Q: What surface does this 75-residue minibinder cover on its target, a DUF177 domain-containing protein?

Target: MNPEFSHRLPLAQVPAQGRDLRLEAGPAEREALARRFGLLALHALSADLRLLPDAEGAVQVTGRMTAELDQECGITLVPVRQSVAEPVAWRLVPEGMEPSDGEDDPDDIESEQGAADLGEALAQQLSLAIDPYPRAPGAELPEQAGGQEPHGPFASLLKLKRP

Starting binder: SRVMREFRERYEEFVRENPGFSERSRAIVEPLIEFNAGQPLSKKFFVSRLRKRLIPQLPPEDREAFREFLRRFAQ

Backbone model:
Amino acid sequence: MNPEFSHRLPLAQVPAQGRDLRLEAGPAEREALARRFGLLALHALSADLRLLPDAEGAVQVTGRMTAELDQECGITLVPVRQSVAEPVAWRLVPEGMEPSDGEDDPDDIESEQGAADLGEALAQQLSLAIDPYPRAPGAELPEQAGGQEPHGPFASLLKLKRP
Amino acid sequence: SRVMREFRERYEEFVRENPGFSERSRAIVEPLIEFNAGQPLSKKFFVSRLRKRLIPQLPPEDREAFREFLRRFAQ
């Protein structure tokens, strides 16, 4: 079975001076990812990447991921739009290389048969970036809540972590 | 996925063993667990993302305990 969004990159194909690469999910891929993540819609997913081999045989990847998506609000059932923008800092590692684990180190992406799947890596990064319980602005209906947890305290705690 | 089932089980044990882990931290961590329960995630990538993205969102008093939990989970 093919993954929803795949871009296999052989590490050996990255030139010594580096390479720019743009990933962008097409309509069929976005529909499949929306089903995978349980979204109402995935309107856009893309990344602009810079790939650069290092002296150890890995490939450093830097750049920026952006996405636009709709989720259903758990209280009001209306769509809630999220915009996601995150830096990308990956290290594509050959099979058997020791992973790095420092707080400032990039995220290691393991290779299989000499290639790393950057589409799947982007999908996994997006999955962990999605706000799990989005709320429509002003949604607070305590007496009408369908057995869900009280909304106010959790929503307030999540919002307290915003800059 | 198997990674997320293992993580949920170990996290529940961590919460029982660490009663000082705040309600605020639980409100940040637990929705992420539920949302990603079925996702295919690699263990190393998942731990790396949590250390870099989630830990800074926790109250400072909870960070070291959760960092140690993640370290043990990654082993």
């Amino acid at each position: 079975m093919n993954p929803e969004f795949s871009h296999r990159l052989p590490l050996a194909q990255v030139p010594a001076q580096g390479r720019d690469l743009r990933l962008e999910a097409g309509p069929a891929e976005r529909e499949a990812l929306a089903r995978r993540f349980g979204l109402l819609a995935l309107h856009a997913l893309s990344a602009d990447l810079r790939l650069l081999p290092d002296a150890e045989g890995a490939v450093q990847v830097t750049g920026r991921m952006t996405a636009e998506l709709d989720q259903e609000c758990g209280i009001t059932l209306v769509p809630v739009r999220q915009s996601v923008a995150e830096p990308v800092a990956w290290r594509l590692v050959p099979e058997g290389m020791e992973p790095s684990d420092g707080e400032d180190d990039p995220d290691d992406i393991e290779s299989e048969q000499g290639a790393a799947d950057l589409g799947e890596a982007l999908a996994q990064q997006l999955s962990l970036a999605i706000d799990p319980y989005p709320r429509a602005p002003g949604a607070e209906l305590p007496e009408q809540a369908g057995g869900q947890e009280p909304h106010g305290p959790f929503a307030s705690l999540l919002k307290l972590k915003r800059p | 996925s198997r990674v997320m089932r293992e993580f949920r089980e170990r996290y529940e044990e961590f919460v029982r063993e660490n009663p000082g882990f705040s309600e605020r931290s639980r409100a940040i961590v637990e929705p992420l667990i539920e949302f990603n329960a079925g996702q295919p995630l690699s263990k190393k990538f998942f731990v790396s993302r949590l250390r870099k993205r989630l830990i800074p969102q926790l109250p400072p008093e909870d960070r070291e305990a959760f960092r140690e939990f993640l370290r043990r989970f990654a082993q």

A: It covers a target helix bearing Gln124, Ser127 and Leu128, flanked by Arg36, a loop with Pro132 and Tyr133, and the acidic Glu86, Asp107 and Glu110. The binder uses its second and third helices and the loop between them. All structures and binding effects here are inferred by computation, not observed.

Q: Taking the start as the reference, what do R24L, P31Y, N36T and S48Y do to affinity?

A: They lower predicted affinity sharply, and the mutant sits differently. Tyr31 loses proline's contact with target Pro132 and Tyr133, and Thr36 loses the hydrogen bond to target Ser127. Tyr48 trades a bond to target Asp107 for target Ser100 and Asp108 backbone bonds. Position 24 stays outside the interface. No single change can be blamed.

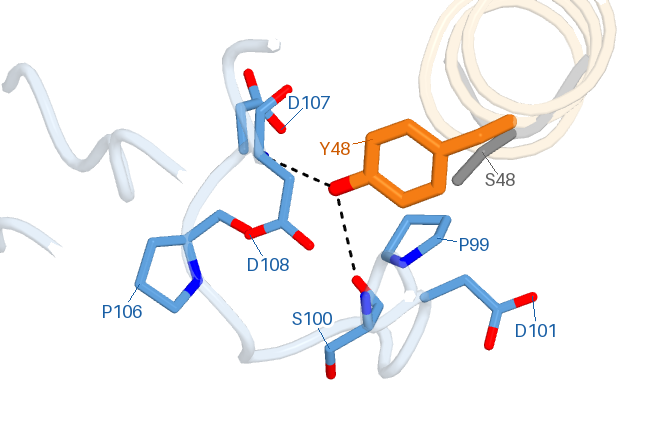
S48Y near target Pro99, Asp107 and Asp108, with the old binder overlaid on the new pose (old side chain gray, new orange, target blue). Only one of the repeated predictions is pictured each time, with dashes for its possible hydrogen bonds; the discussion ignores those that don't recur across predictions.

Q: Relative to the reference, would P40R raise or lower binding?

A: Raise it, the prediction says. In the binder's loop, proline simply rests against target Arg36. Arginine bonds to it through the backbone and forms salt bridges with target Glu4 and Glu120, which presumably outweigh the nearby like charge. This mutant becomes the reference.

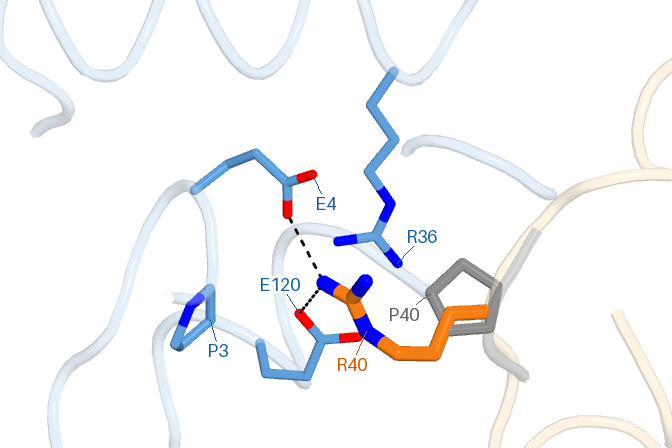
P40R with target Glu4, Arg36 and Glu120.

Q: If the binder carried R8K, L41W, S42D and R49M, would binding strengthen?

A: No, it is predicted to weaken greatly, with a shifted pose. Met49 gives up salt bridges to target Glu86 and Asp107, a plausible cost, though not an isolated one. Trp41 exchanges target Leu128 for Ser127, Asp42 keeps its backbone bond, and position 8 remains uninvolved.

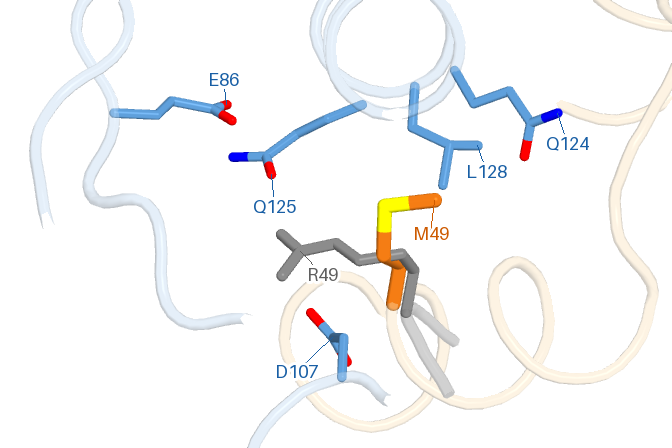
R49M with target Glu86, Asp107 and Leu128.

Q: Should E12R, N36Y, S42A and F45L go into affinity maturation?

A: No; together they badly undermine modelled binding. Tyr36 loses the bond to target Ser127, Leu45 misses target Ile109 and Gln125, and the binder shifts. Either loss could matter. Ala42 retains the backbone bond to target Gln124, while position 12 makes no lasting contact.

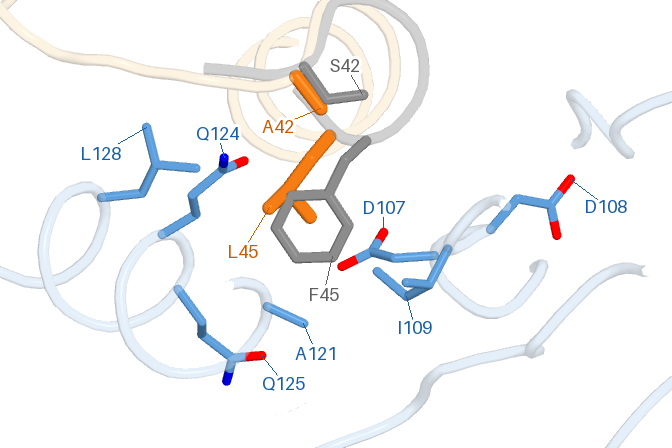
F45L and S42A with target Ile109, Gln124 and Gln125.

Q: What does E30V do to affinity?

A: Nothing meaningful; predicted affinity holds steady. Neither side chain at this second-helix position engages the target consistently, and the reference keeps glutamate.

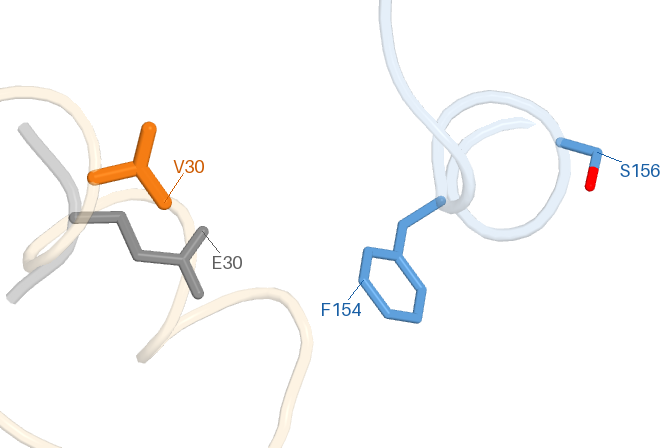
E30V with target Phe154 and Ser156.

Q: Would L41F be expected to raise or lower binding?

A: Raise it, most likely. This loop residue keeps leucine's contacts with target Gln124 and Leu128 and adds Ser127, so the ring probably covers that helix more fully. Binder Glu34 also gains a hydrogen bond to target Tyr133. The reference now carries P40R and L41F.

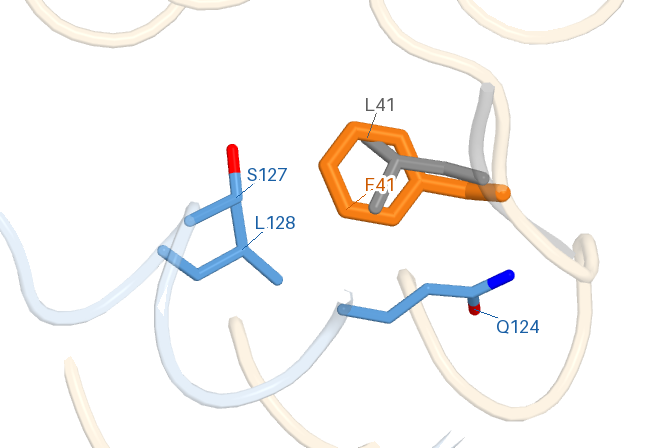
L41F with target Gln124, Ser127 and Leu128.

Q: With K52N, would binding get stronger?

A: No, it is expected to weaken. From the third helix, lysine forms a salt bridge with target Asp107 and reaches the backbone of target Asp105 and Pro106. Asparagine only hydrogen-bonds to Asp107, suggesting that length and charge matter.

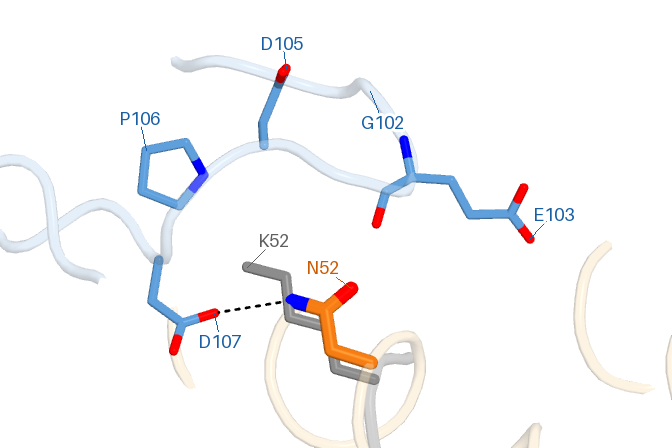
K52N with target Asp105, Pro106 and Asp107.

Q: Should R8V, E30D, L32F and F41I go forward?

A: No; computed binding falls steeply. Ile41 loses the ring's contact with target Ser127, and Phe32 moves from target Leu128 to Pro132. Val8 now meets target Leu160, and Asp30 grazes the same tail. Their separate effects are unresolved.

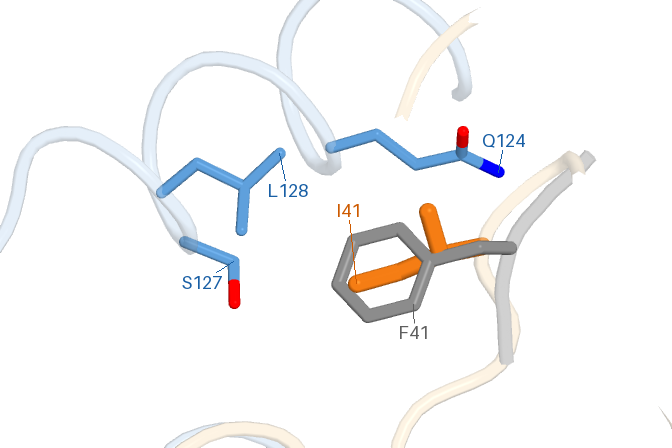
F41I with target Gln124, Ser127 and Leu128.

Q: How does E34I affect affinity?

A: Predicted affinity is about the same. This second-helix position swaps a hydrogen bond to target Tyr133 for nonpolar contact with target Leu157, so the bond looks dispensable. The reference stands.

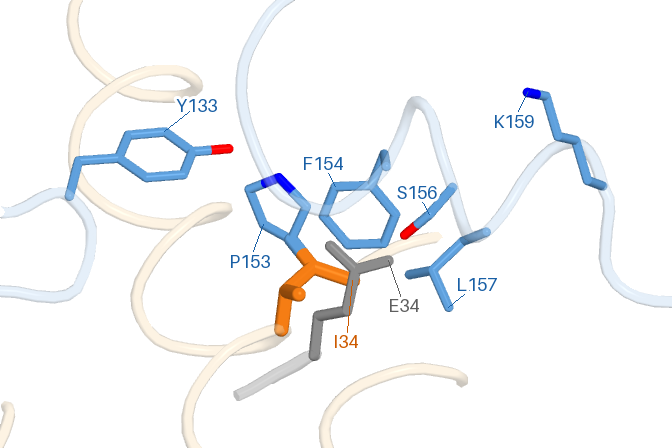
E34I with target Tyr133 and Leu157.

Q: Would F45N raise or lower binding?

A: Lower it greatly, in the prediction. Binder Phe45 lies against both a target strand, at Asp107 and Ile109, and the target helix, at Gln124 and Gln125. Small, polar asparagine meets only target Asp108 and Glu110, in a different pose. The ring probably anchors the binder across both elements.

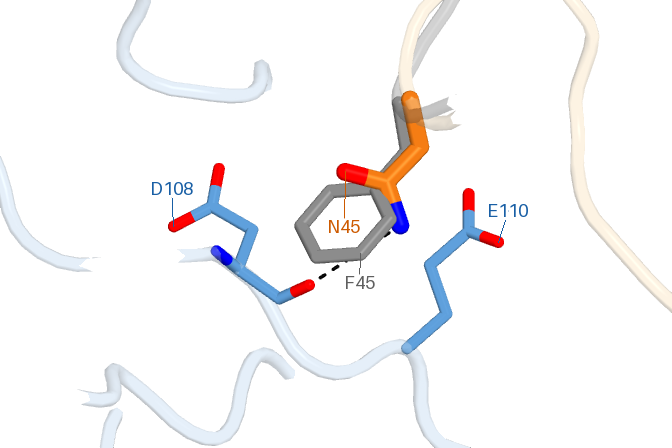
F45N with target Asp108 and Glu110, the old binder overlaid on the new pose.

Q: If the binder carried F46Y, would it bind more tightly?

A: No, far more weakly, as modelled. Both rings touch target Leu128, but the binder shifts, losing hydrogen bonds to target Ser127 and Tyr133. The added hydroxyl may be hard to accommodate in this nonpolar spot.

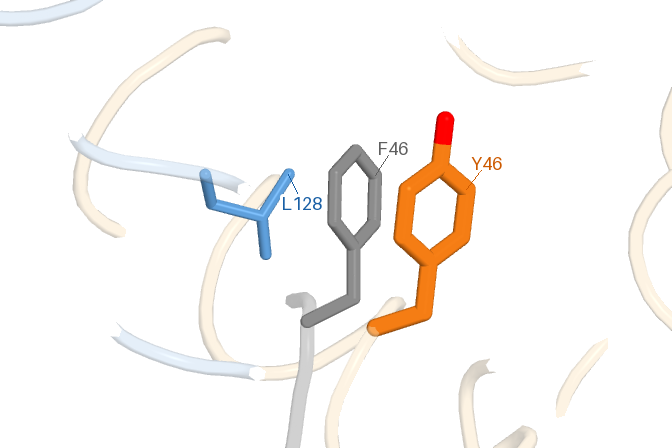
F46Y with target Leu128.

Q: Does Q39M belong in the maturation round?

A: No; predicted binding suffers heavily. The loop's glutamine hydrogen-bonds to target Arg36, including its backbone, and lies against target Phe37. Methionine, lacking the amide, merely brushes Arg36, and binder Pro31 slips off target Pro132 and Tyr133.

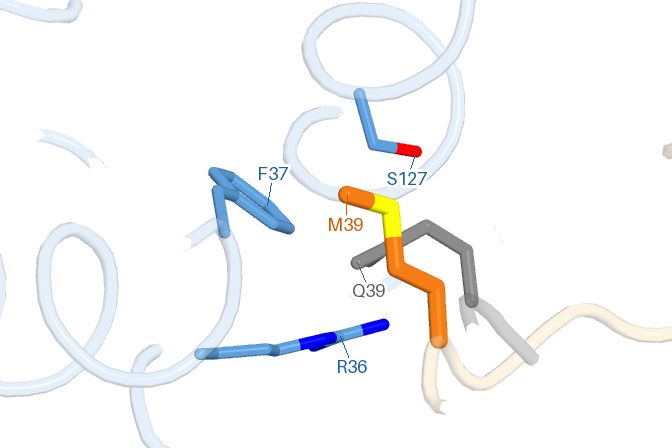
Q39M with target Arg36 and Phe37.

Q: What does E34R do to affinity?

A: Nothing notable is predicted. Arginine bonds to target Tyr133 as glutamate does, so charge seems unimportant here. The change is not kept.

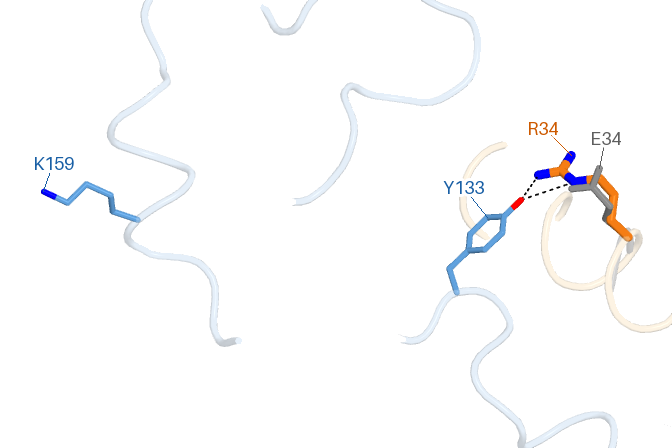
E34R with target Tyr133 and Lys159.

Q: Would E12N move binding up or down?

A: Neither, by the prediction. This first-helix position has no stable target contact with either side chain, and the reference is unchanged.

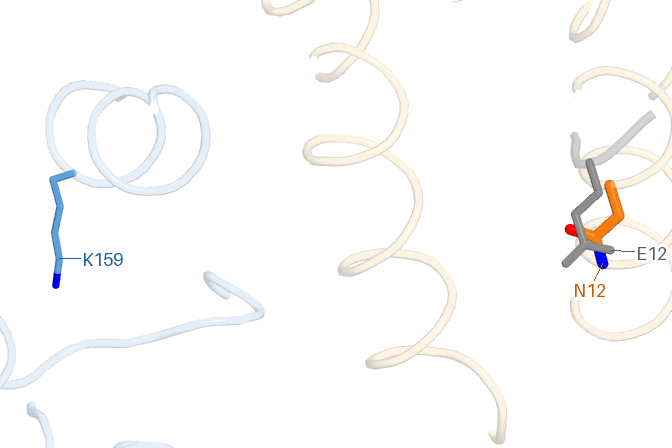
E12N with target Lys159.

Q: Would a mutant with E34K, L50F, K52E and I55Y bind more strongly?

A: No, it is modelled as much weaker, in another pose. Lys34, Glu52 and Tyr55 all lose touch with the target, while Phe50 leans more on target Leu128. Putting an acid where lysine paired with target Asp107 is a reasonable suspect, consistent with K52N, but the other changes may contribute.

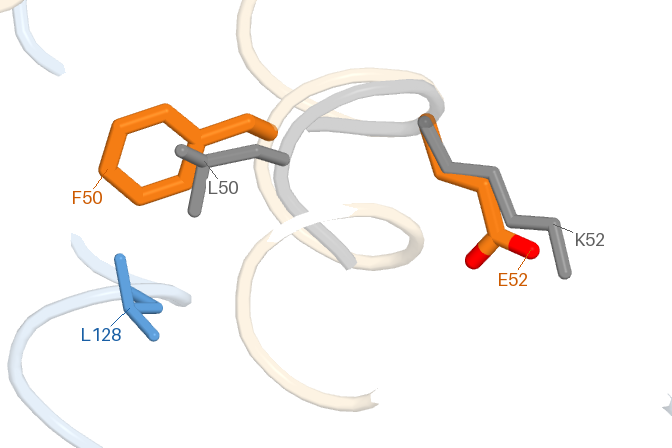
K52E and L50F with target Leu128, the old binder overlaid on the new pose.

Q: Should Q39R be adopted?

A: No; it cuts predicted binding severely. Arginine still bonds to the backbone of target Arg36, and to that of Phe37, but loses glutamine's other Arg36 contacts. Neighbouring binder Arg40 also loses its salt bridge to target Glu120. Together with Q39M, this suggests that the site needs glutamine's particular size and polarity.

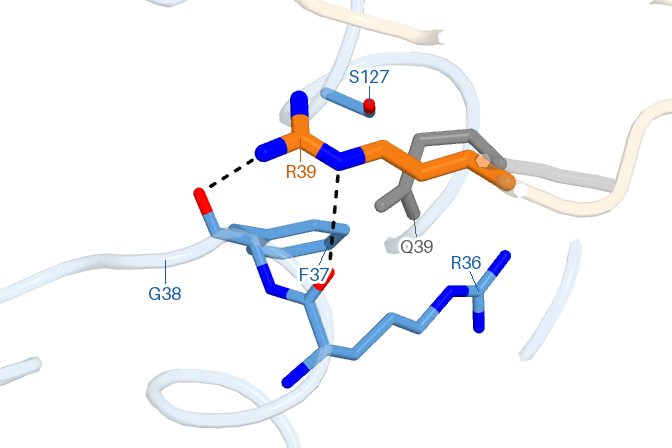
Q39R with target Arg36 and Phe37.

Q: What does R8Y do to affinity?

A: Computed affinity stays level. Neither residue holds a target contact from the first helix, and the reference keeps arginine.

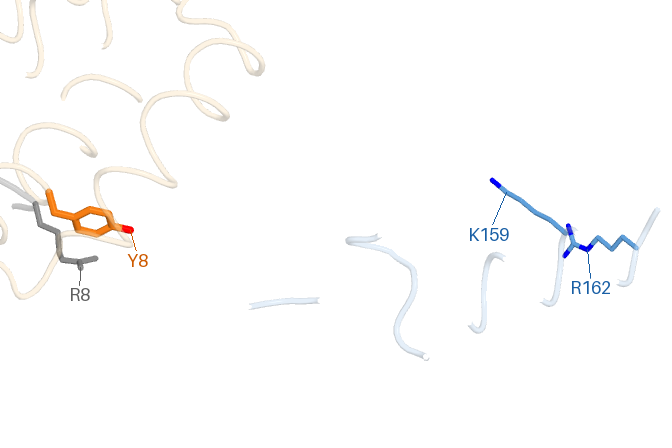
R8Y with target Lys159 and Arg162.

Q: Against the reference, would R8M, E23L, F46Y and R49L raise or lower binding?

A: Lower it, the prediction indicates, and the pose shifts. Leu49 keeps arginine's packing but not its salt bridges to target Glu86 and Asp107. Tyr46 stays on target Leu128, and Leu23 loses a faint contact. Met8 gains target Phe154, Leu157 and Leu158, though why this mutant suffers less than F46Y alone is uncertain.

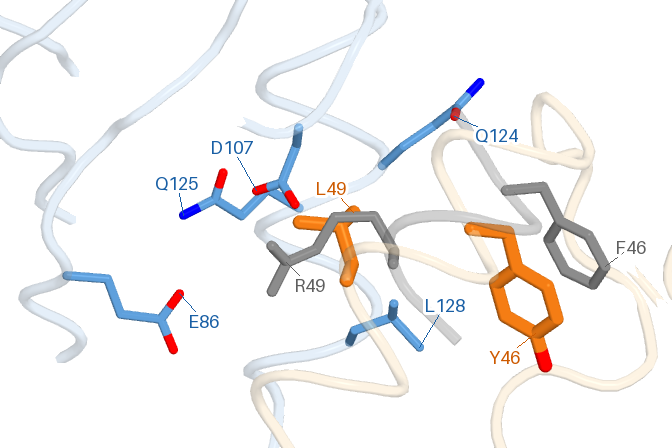
R49L and F46Y with target Glu86, Asp107 and Leu128.

Q: With P31A, S42Q, K44T and F46M, would binding get stronger?

A: Yes, it is predicted to strengthen. Gln42 keeps the backbone bond to target Gln124 and adds a bond to the backbone of target Glu110. Thr44 replaces a salt bridge to that glutamate with a hydrogen bond. Ala31 preserves proline's contacts, Met46 only skims target Leu128, and binder Phe45 gains target Trp90 and Ala121. The credit belongs to the set, which joins the reference.

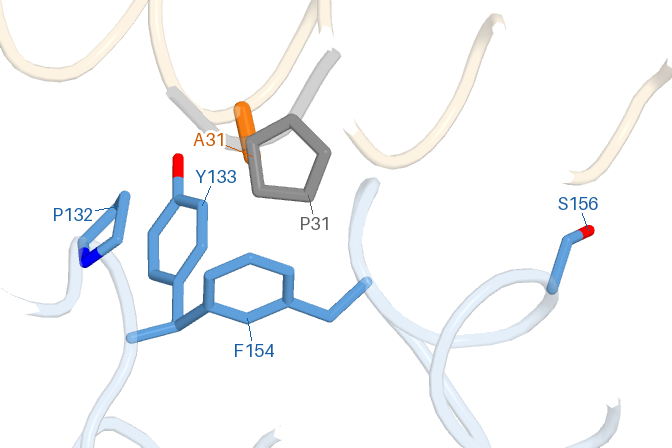
P31A with target Pro132 and Tyr133.

Q: Which design comes out best overall?

A: The one carrying P31A, P40R, L41F, S42Q, K44T and F46M, predicted to bind far better than the start, with a confidently modelled interface: SRVMREFRERYEEFVRENPGFSERSRAIVEALIEFNAGQRFQKTFMVSRLRKRLIPQLPPEDREAFREFLRRFAQ

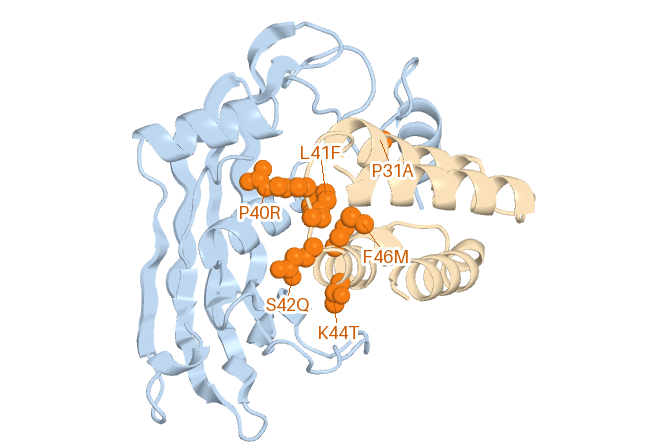
The final complex, with the target pale blue, the binder pale orange and side chains that differ from the start as orange spheres.

Q: What does this target want from a binder?

A: The predictions favor a binder loop with Gln39 hydrogen-bonding to target Arg36, Arg40 reaching target Glu4 and Glu120, and Phe41 covering the target helix. In the binder's third helix, they favor aromatic Phe45 spanning strand and helix, and long, positive side chains facing the target's acids: Lys52 and probably Arg49. Support for binder Asn36, Gln42, Thr44, Met46 and a small residue at 31 comes only from combined changes.

Binder positions 8, 12, 30 and 34 tolerate the single changes tried, without gain. The predictions argue against methionine or arginine at 39, a small polar residue at 45, tyrosine at 46, and removing positive charge opposite target Asp107.